# Editing a nanobody against a BON domain protein

The target is a BON domain protein from Pirellulaceae, possibly one domain of a longer chain. The site spans a helix, a neighboring strand and the loop between them. Structures and outcomes alike are computed rather than measured, with each effect coming from a comparison of predicted interfaces.

Target sequence: MALGNRIPDKTLLKNVQSRLSKKCSSSPKVSGDVRSGEVTLNGTIKNEVERKQILRAVSSVEGISRVIDRIKVEVRPKTA

Starting nanobody: QWQLVESGGGLVQAGGSLRLSCTASGRVSNVYAVGWYRQTAGNEREWVAFIDKDGDTDYADSVKGRFTISRDNAKNTVYLQMNSLKPEDTAVYYCARILEADDSNTLEKYWGQGTPVTVSS

Predicted complex (target, then binder):
């Protein structure tokens, strides 16, 4: 268990998940993984507007120093 | 090289206004966004406002309608106009610059030194 001045990764993960739930509830297939203050975002979104909202929300979380974006845009099938 | 310098903090009475400035000195880089944060004694730093490279803005609920973030690219400066200040707004205010890394998939956050704001009742 690391001791020091930085926020533990487990706490950062909880905060990232909370921020995604609160600010990005329309993007339920996106998750973050936290290591050493760095978040890697995975999953899928429906459109690029969602990416902007997610990046903004996650980068604002205190203690996060880097955000790595691995989100994919879903290929939208014909709905009709 | 670049450094972030915050200024404009000080003492103000409740209901008053202050304008904070965040100026990047040195070379302009791949700036994705600039954010303002604040920290009170014994608490974690909290996000306040955000302006991205497209000029789109967002605010914490506690400051919506009272604070306005803006940018002057010619001066390499981002402002936080704080109106209708309350004693609860007392904090050290920090500017953070968020940069795009060369791989285009990574954002990196860099902090300024902070500027104290005190709102008296």
């Amino acid at each position: 268990m690391a001791l020091g001045n930085r926020i533990p990764d487990k706490t950062l993960l909880k905060n990232v998940q909370s921020r995604l739930s609160k600010k990005c509830s329309s993007s339920p297939k996106v998750s973050g993984d936290v290591r050493s203050g760095e978040v890697t975002l995975n999953g899928t979104i429906k459109n690029e507007v969602e990416r902007k909202q997610i990046l903004r929300a996650v980068s604002s979380v205190e203690g996060i120093s880097r955000v790595i974006d691995r989100i994919k845009v879903e290929v939208r099938p014909k709905t009709a | 090289q670049w450094q972030l310098v915050e200024s404009g903090g000080g003492l103000v009475q409740a209901g008053g206004s202050l304008r904070l400035s965040c100026t990047a000195s040195g070379r302009v880089s791949n700036v994705y966004a600039v954010g303002w944060y604040r920290q009170t004694a014994g608490n974690e730093r909290e996000w306040v406002a955000f302006i991205d490279k497209d000029g789109d803005t967002d605010y914490a609920d506690s400051v919506k309608g009272r604070f306005t973030i803006s940018r002057d690219n010619a001066k390499n400066t981002v402002y936080l106009q704080m109106n209708s200040l309350k004693p609860e707004d007392t904090a050290v205010y920090y500017c953070a610059r968020i940069l795009e890394a060369d791989d285009s998939n990574t954002l990196e956050k860099y902090w300024g030194q902070g500027t104290p704001v005190t709102v008296s009742s």

Numbering runs sequentially along each chain, not by an antibody scheme. Target residues are always labeled as such; all others belong to the nanobody.

Of the nanobody's three binding loops, CDR3 runs along the target strand, where N105, L107 and K109 form backbone-to-backbone hydrogen bonds with target D69, V67 and S65, respectively. In CDR2, D52, D54 and D56 face the positive patch of target K52 and R56 on the helix. Framework residues Y37 and W47 rest against target S60.

Each variant is built on the parent, the best design so far, and compared with it.

## I98F + S104E + N105F + K109R

In CDR3, I98 lies against target S59, S104 has no stable contact, and N105 pairs with target D69. K109 hydrogen-bonds to the backbone of target S59, V61 and S65.

By the model, this variant is far less likely to bind. It has no reliable placement on the target, so contacts cannot show which edit is responsible. The starting design remains the parent.

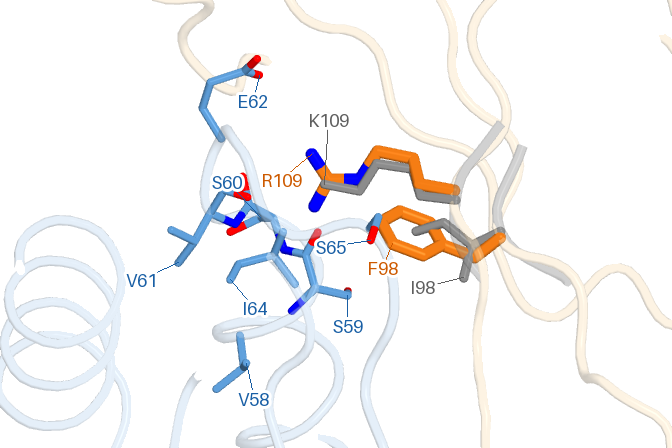
K109R and I98F are overlaid on the parent's pose near target S59 and S65, with old side chains gray, new ones orange and target residues blue. These views use one predicted model apiece and draw its polar contacts as dashes; a bond that most other predictions lack is treated as absent in the text.

## N105Y + T106V

N105 pairs with the backbone of target D69, while its neighbor T106 only grazes target R66, V67 and I68.

The pair is computed to be strongly unfavorable and is dropped. No dependable complex emerges. A bulky tyrosine may disturb the end of the strand pairing, though its effect cannot be separated from the valine's.

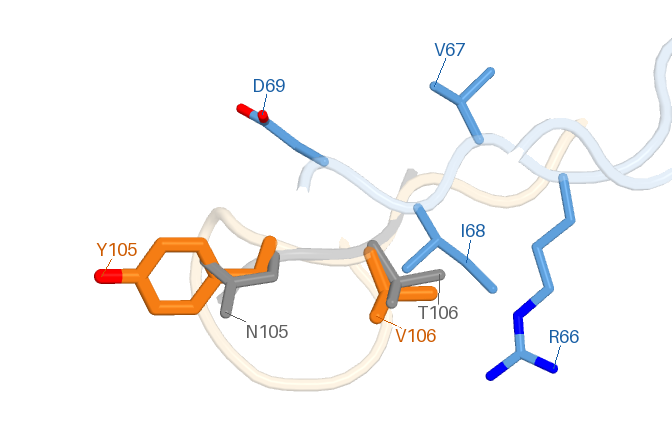
N105Y and T106V are shown beside target R66 through D69.

## Y32W + D52W

Y32, in CDR1, brushes target K52 and L55. D52, in CDR2, forms salt bridges with target K52 and R56.

The model finds this variant more likely to bind, and it becomes the parent. W32 lies against target L55 and R56, and W52 against target R56. D54 and D56 gain salt bridges to that arginine, although D56 loses its bridge to target K52, and F50 moves from target R56 to S60. The broad rings probably help by covering the arginine while nearby aspartates still balance its charge.

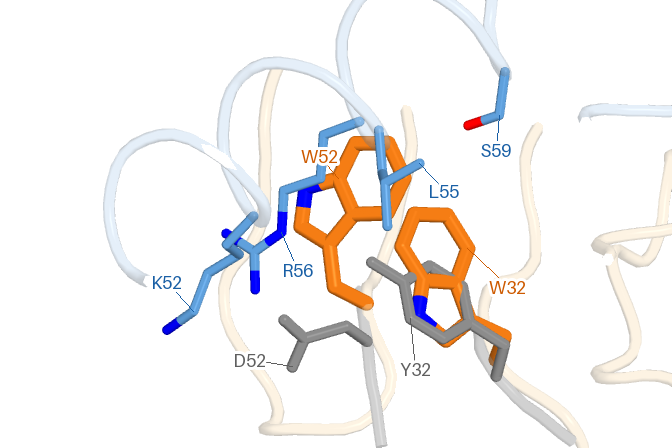
Y32W and D52W are shown with target K52, L55, R56 and S59.

## T106W + L107I

T106 now rests on target R66. L107 contacts target L55 and pairs with the backbone of target V67, linking helix and strand.

Binding becomes much less likely in the model, and the parent stays. The complex is too uncertain to read. A large ring beside a residue branched close to the backbone may fit this stretch poorly.

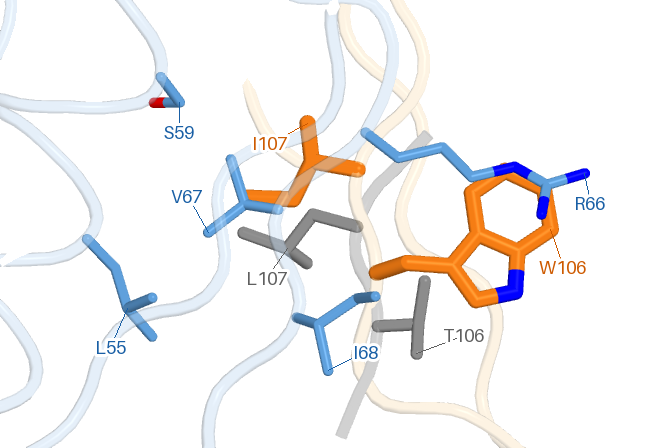
L107I and T106W appear near target L55, R66 and V67.

## W52F + D54F

W52 covers target R56, and D54 forms salt bridges with target K52 and R56.

These edits are computed to be unfavorable and are not kept. F52 still touches target R56, but F54 finds no lasting partner, and I98 loses its contact with target S59. Removing a negative charge beside the basic patch is a plausible cost, and the smaller ring at 52 may add to it.

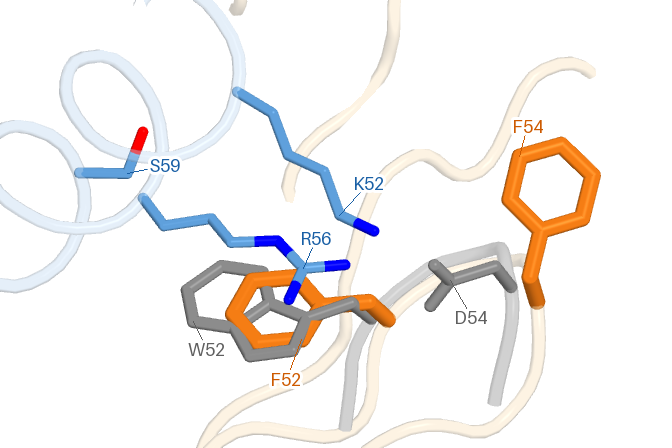
W52F and D54F are drawn with target K52, R56 and S59.

## F50L + T106P

F50, in CDR2, sits against target S60, and T106 against target R66.

The model makes this variant far less likely to bind and cannot place it with confidence. Proline restricts the backbone and lacks an amide hydrogen, so it could distort the paired stretch of CDR3. Losing the ring at 50 may also matter. Neither edit is retained.

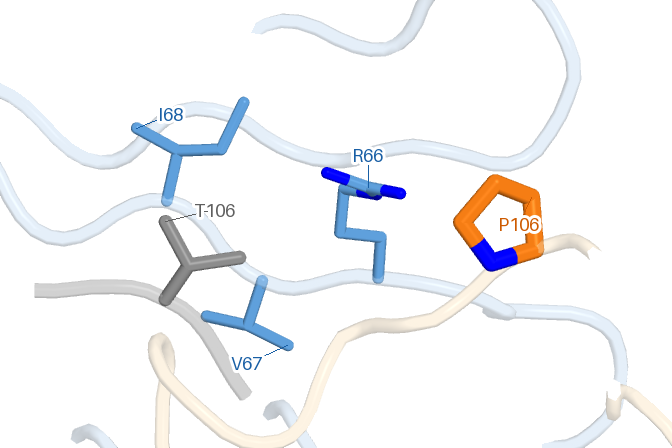
T106P is overlaid on the parent's pose beside target R66, V67 and I68.

## W32Y + A33G + W52D + K109R

W32 contacts target L55 and R56, W52 shares target R56, and A33 has no regular partner. K109 bonds to the backbone of target S59, V61 and S65.

The computed effect is strongly unfavorable, with no clear binding arrangement, and the parent stands. Two edits merely restore starting residues, which draws suspicion to the others: glycine may loosen CDR1, and arginine's wide tip may not fit where lysine's does.

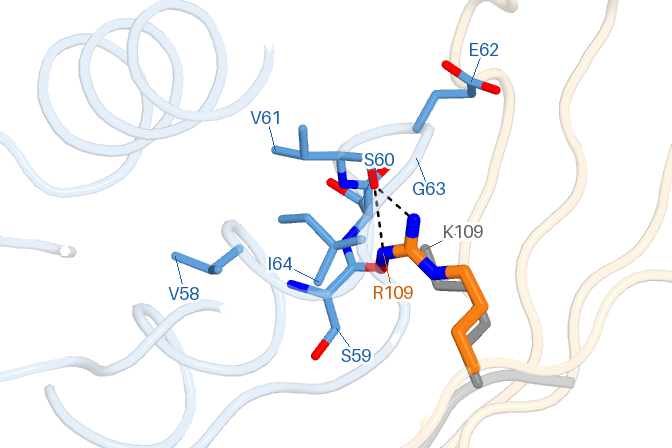
K109R is shown against target V58 through I64.

## W32K + W52D + N105F + K109R

Both tryptophans lie on the target helix, while N105 and K109 hold the ends of the strand pairing at target D69 and S65.

This combination is much less likely to bind, by the model, and is discarded. Its placement is unreliable, but it may weaken the helix and strand contacts together. K32 would also bring a positive charge toward a positive patch.

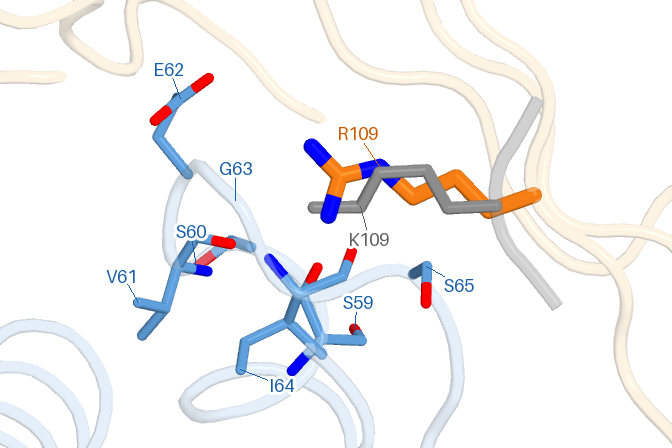
K109R is overlaid on the parent's pose near target S59 through S65.

## S29T + W32Y + W52D

S29, in CDR1, makes no sustained contact. W32 touches target L55 and R56, and W52 touches target R56.

The change is computed to be unfavorable, so the parent keeps both tryptophans. T29 remains unengaged. Y32 contacts target L55 and bonds to the backbone of target K52, while D52 regains its salt bridge to target R56 and D54 loses its own. This is the starting design plus S29T, which supports the inference that the tryptophan pair suits the helix better than the original residues.

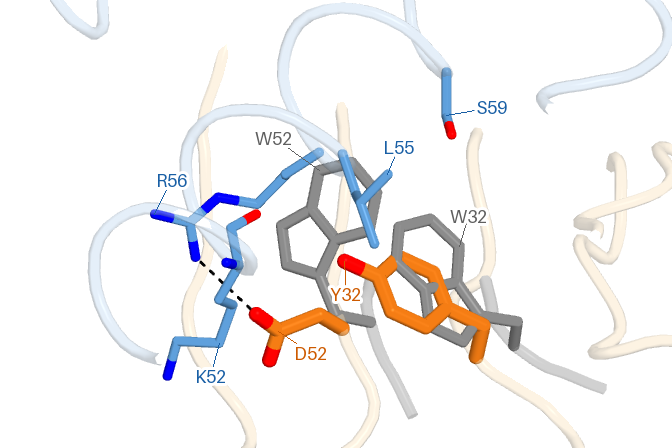
W32Y and W52D appear with target K52, L55, R56 and S59.

## F50Y + D54R + I98V + L107K

F50, I98 and L107 lean on target S60, S59 and L55, respectively. D54 pairs with the charges of target K52 and R56.

Modelled binding is far less likely, and all four edits are dropped. There is no trustworthy structure to inspect. Charge offers a possible explanation, since R54 would face positive residues and K107 would sit against a hydrophobic leucine.

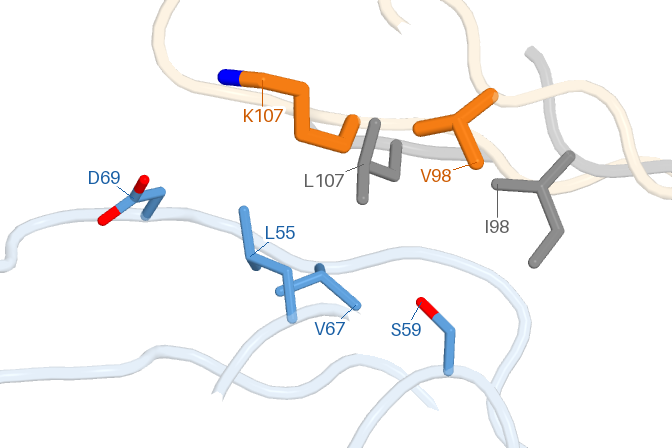
L107K and I98V are drawn near target L55, S59, V67 and D69.

## W32I + W52E + T106V

W32 and W52 share target R56 on the helix, and T106 meets target R66 on the strand.

Together the edits are computed to be highly unfavorable, leaving the parent unchanged. The model settles on no convincing complex. Removing both aromatic rings may leave the helix poorly covered, while the valine's part is unresolved.

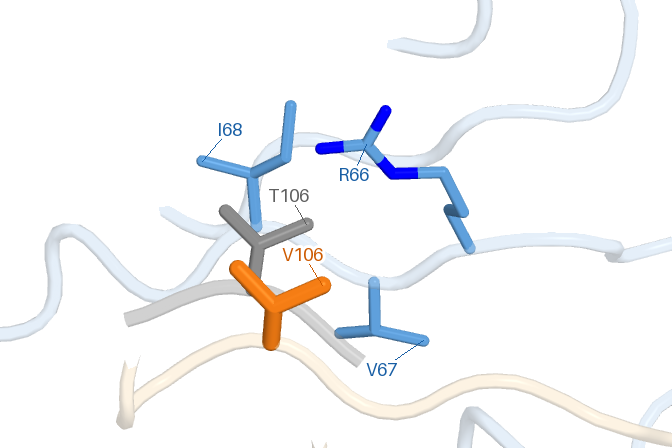
T106V is shown beside target R66, V67 and I68.

## S29F + W32Y + W52D + N105F

S29 has no stable partner, the tryptophans cover target R56, and N105 pairs with target D69.

By the model, the variant is much less likely to bind, and it is set aside without a reliable pose. The same two reversions cost less alongside S29T, so one or both phenylalanines probably add to the loss. F105 is the likelier cause, given its place in the strand pairing.

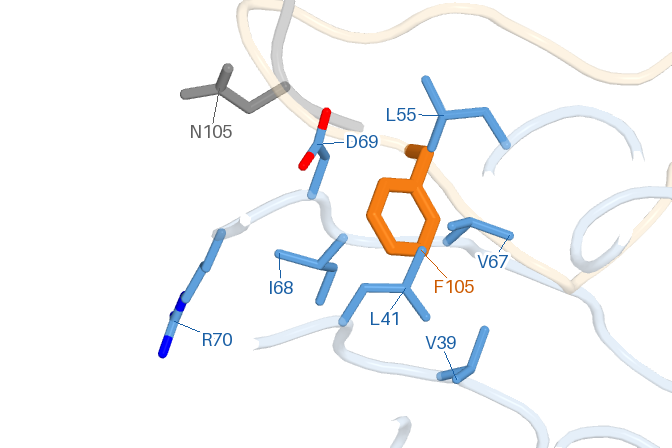
N105F is overlaid on the parent's pose near target L55 and V67 through R70.

## I98N + L107F

I98 and L107 present aliphatic side chains to target S59 and L55, and the backbone of L107 pairs with target V67.

The prediction is strongly unfavorable, and neither edit carries forward. With the binding geometry uncertain, any reason is tentative: asparagine removes nonpolar surface, and phenylalanine may be too large for the space between helix and strand.

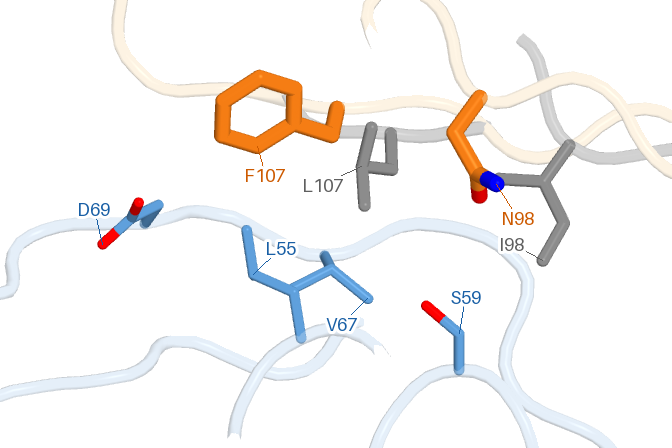
L107F and I98N appear with target L55, S59, V67 and D69.

## W52P + N105S

W52 lies on target R56, and N105 bonds to the backbone of target D69.

The model rates binding as far less likely and offers no firm placement, so the parent stays. Proline removes the aromatic surface and may bend CDR2. Serine can in principle keep a backbone bond, but asparagine's side chain may help shape CDR3.

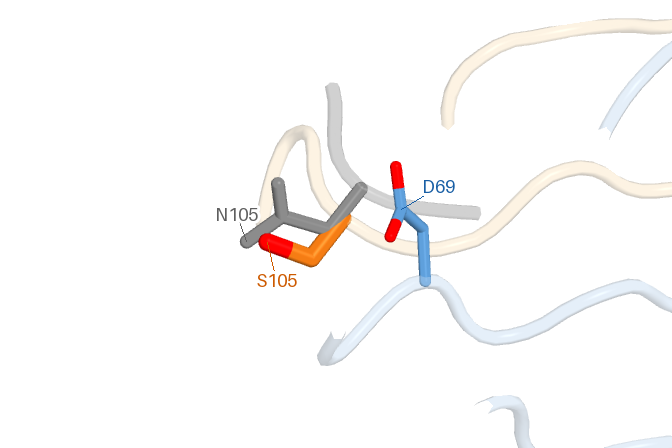
N105S is shown with target D69.

## N105S + K109E

N105 and K109 pair with target D69 and S65, and the lysine also reaches the backbone of target S59 and V61.

This pair is computed to be very unfavorable and is not adopted. The nanobody takes a different pose, in which S105 only skims target R70 and E109 forms a salt bridge with target R66. Neither retains its backbone pairing, and the new charge pair apparently cannot compensate.

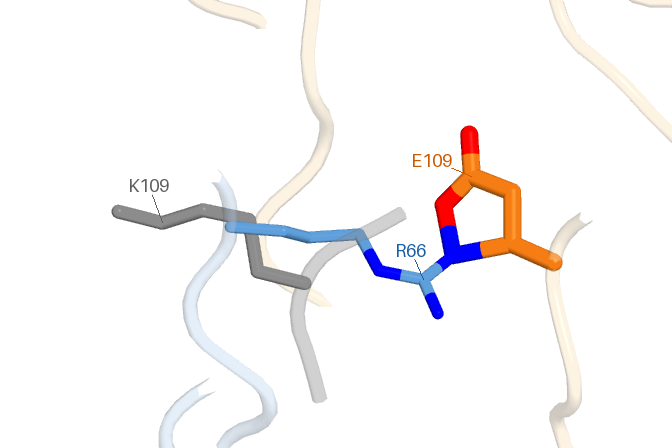
K109E is shown with target R66, with the parent overlaid on the variant's pose.

## W52D + I98Y + N105Y + K109R

W52 and I98 contact target R56 and S59 on the helix, while N105 and K109 pair with target D69 and S65.

The result is much less likely to bind, by the model, and the parent holds. No credible pose explains why. Every variant so far with K109R or an edit at 105 fares badly, which suggests a cost, although neither change is tested alone.

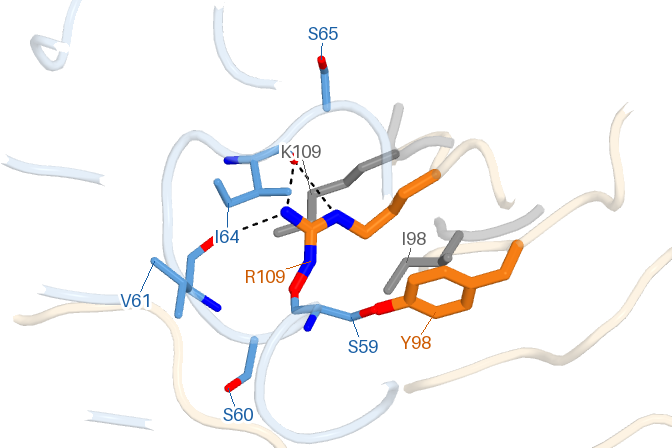
K109R and I98Y are drawn near target S59, V61 and S65.

## W32Y + I98F + K109I

W32 rests on target L55 and R56, and I98 on target S59. K109 donates hydrogen bonds to the backbone of target S59 and V61 and pairs with target S65.

The edits are computed to be favorable, and this variant becomes the parent. Y32 touches target L55, and both F98 and I109 lie against target S59. I109 gives up lysine's side-chain bonds but keeps the backbone pairing with target S65.

The pose shifts. Framework E44 gains a salt bridge with target R19 and Y37 bonds to the backbone of target R56, while F50 leaves target S60 and D54 loses its bridge to target K52. Nonpolar packing around target S59 may encourage this new seating, but no single edit can be credited.

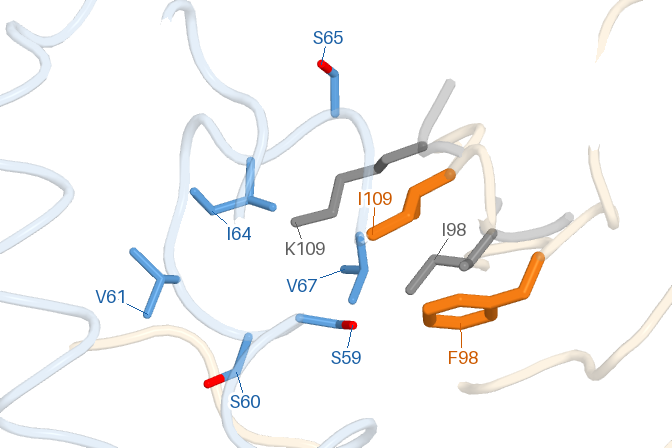
K109I and I98F appear with target S59, I64, S65 and V67.

## E100K + T106V + L107I + E108Q

In CDR3, E100 has no persistent contact, and T106 touches target R66 and I68. L107 meets target L55 and V67, and E108 forms a salt bridge with target R66.

By the model, this variant is more likely to bind, and all four edits are kept. K100 remains unengaged, V106 rests on target R66, and I107 preserves leucine's contacts. Q108 exchanges the salt bridge for hydrogen bonds to target R66 and the backbone of target S65. N105 adds a bond to the backbone of target D69, while I109 loses contact with target S59.

Valine and isoleucine favor extended backbones and may steady the pairing. T106V and L107I each appear in earlier unfavorable variants, so their value probably depends on the surrounding residues.

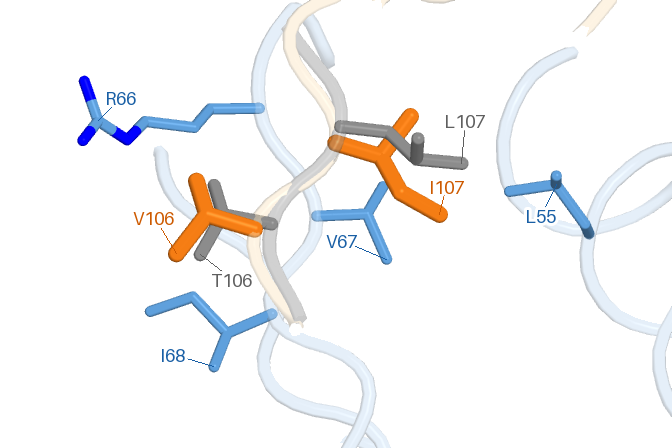
L107I and T106V are shown with target L55, R66, V67 and I68.

## What this target wants from a binder

The last variant is the best overall, with a confidently predicted interface, and the model finds it far more likely to bind than the start. It carries D52W + I98F + E100K + T106V + L107I + E108Q + K109I.

Final nanobody: QWQLVESGGGLVQAGGSLRLSCTASGRVSNVYAVGWYRQTAGNEREWVAFIWKDGDTDYADSVKGRFTISRDNAKNTVYLQMNSLKPEDTAVYYCARFLKADDSNVIQIYWGQGTPVTVSS

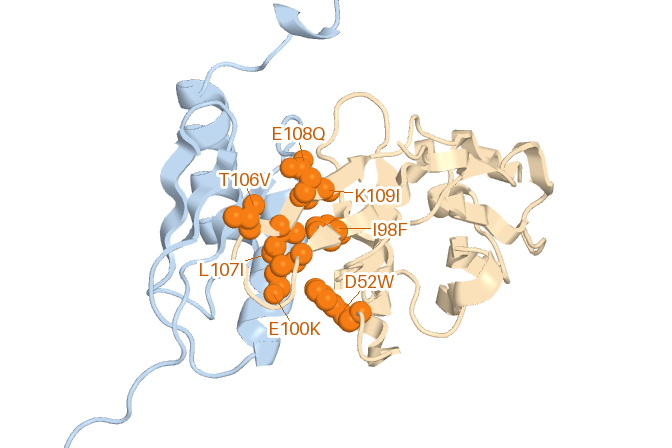
The whole final complex is shown with the target pale blue, the nanobody pale orange and side chains that differ from the start as orange spheres.

Along the strand, the predictions favor an extended CDR3 whose positions 105, 107 and 109 pair with the backbone of target D69, V67 and S65. The preferred combination has asparagine at 105, branched nonpolar side chains at 106, 107 and 109, and a hydrogen-bonding glutamine at 108 beside target R66.

On the helix, they favor aromatic surface, with Y32, W52 and F98 covering target L55, R56 and S59, supported by Y37, W47 and F50. Acidic residues border this surface: D56, D58 and E44 pair with target K52, R56 and R19, respectively.

The predictions disfavor combinations that replace N105 or W52, remove the acid at 54, or put arginine or glutamate at 109. The same holds for proline or tryptophan at 106 and lysine or phenylalanine at 107. Because every edit comes with others, these are patterns to avoid rather than established effects of single residues.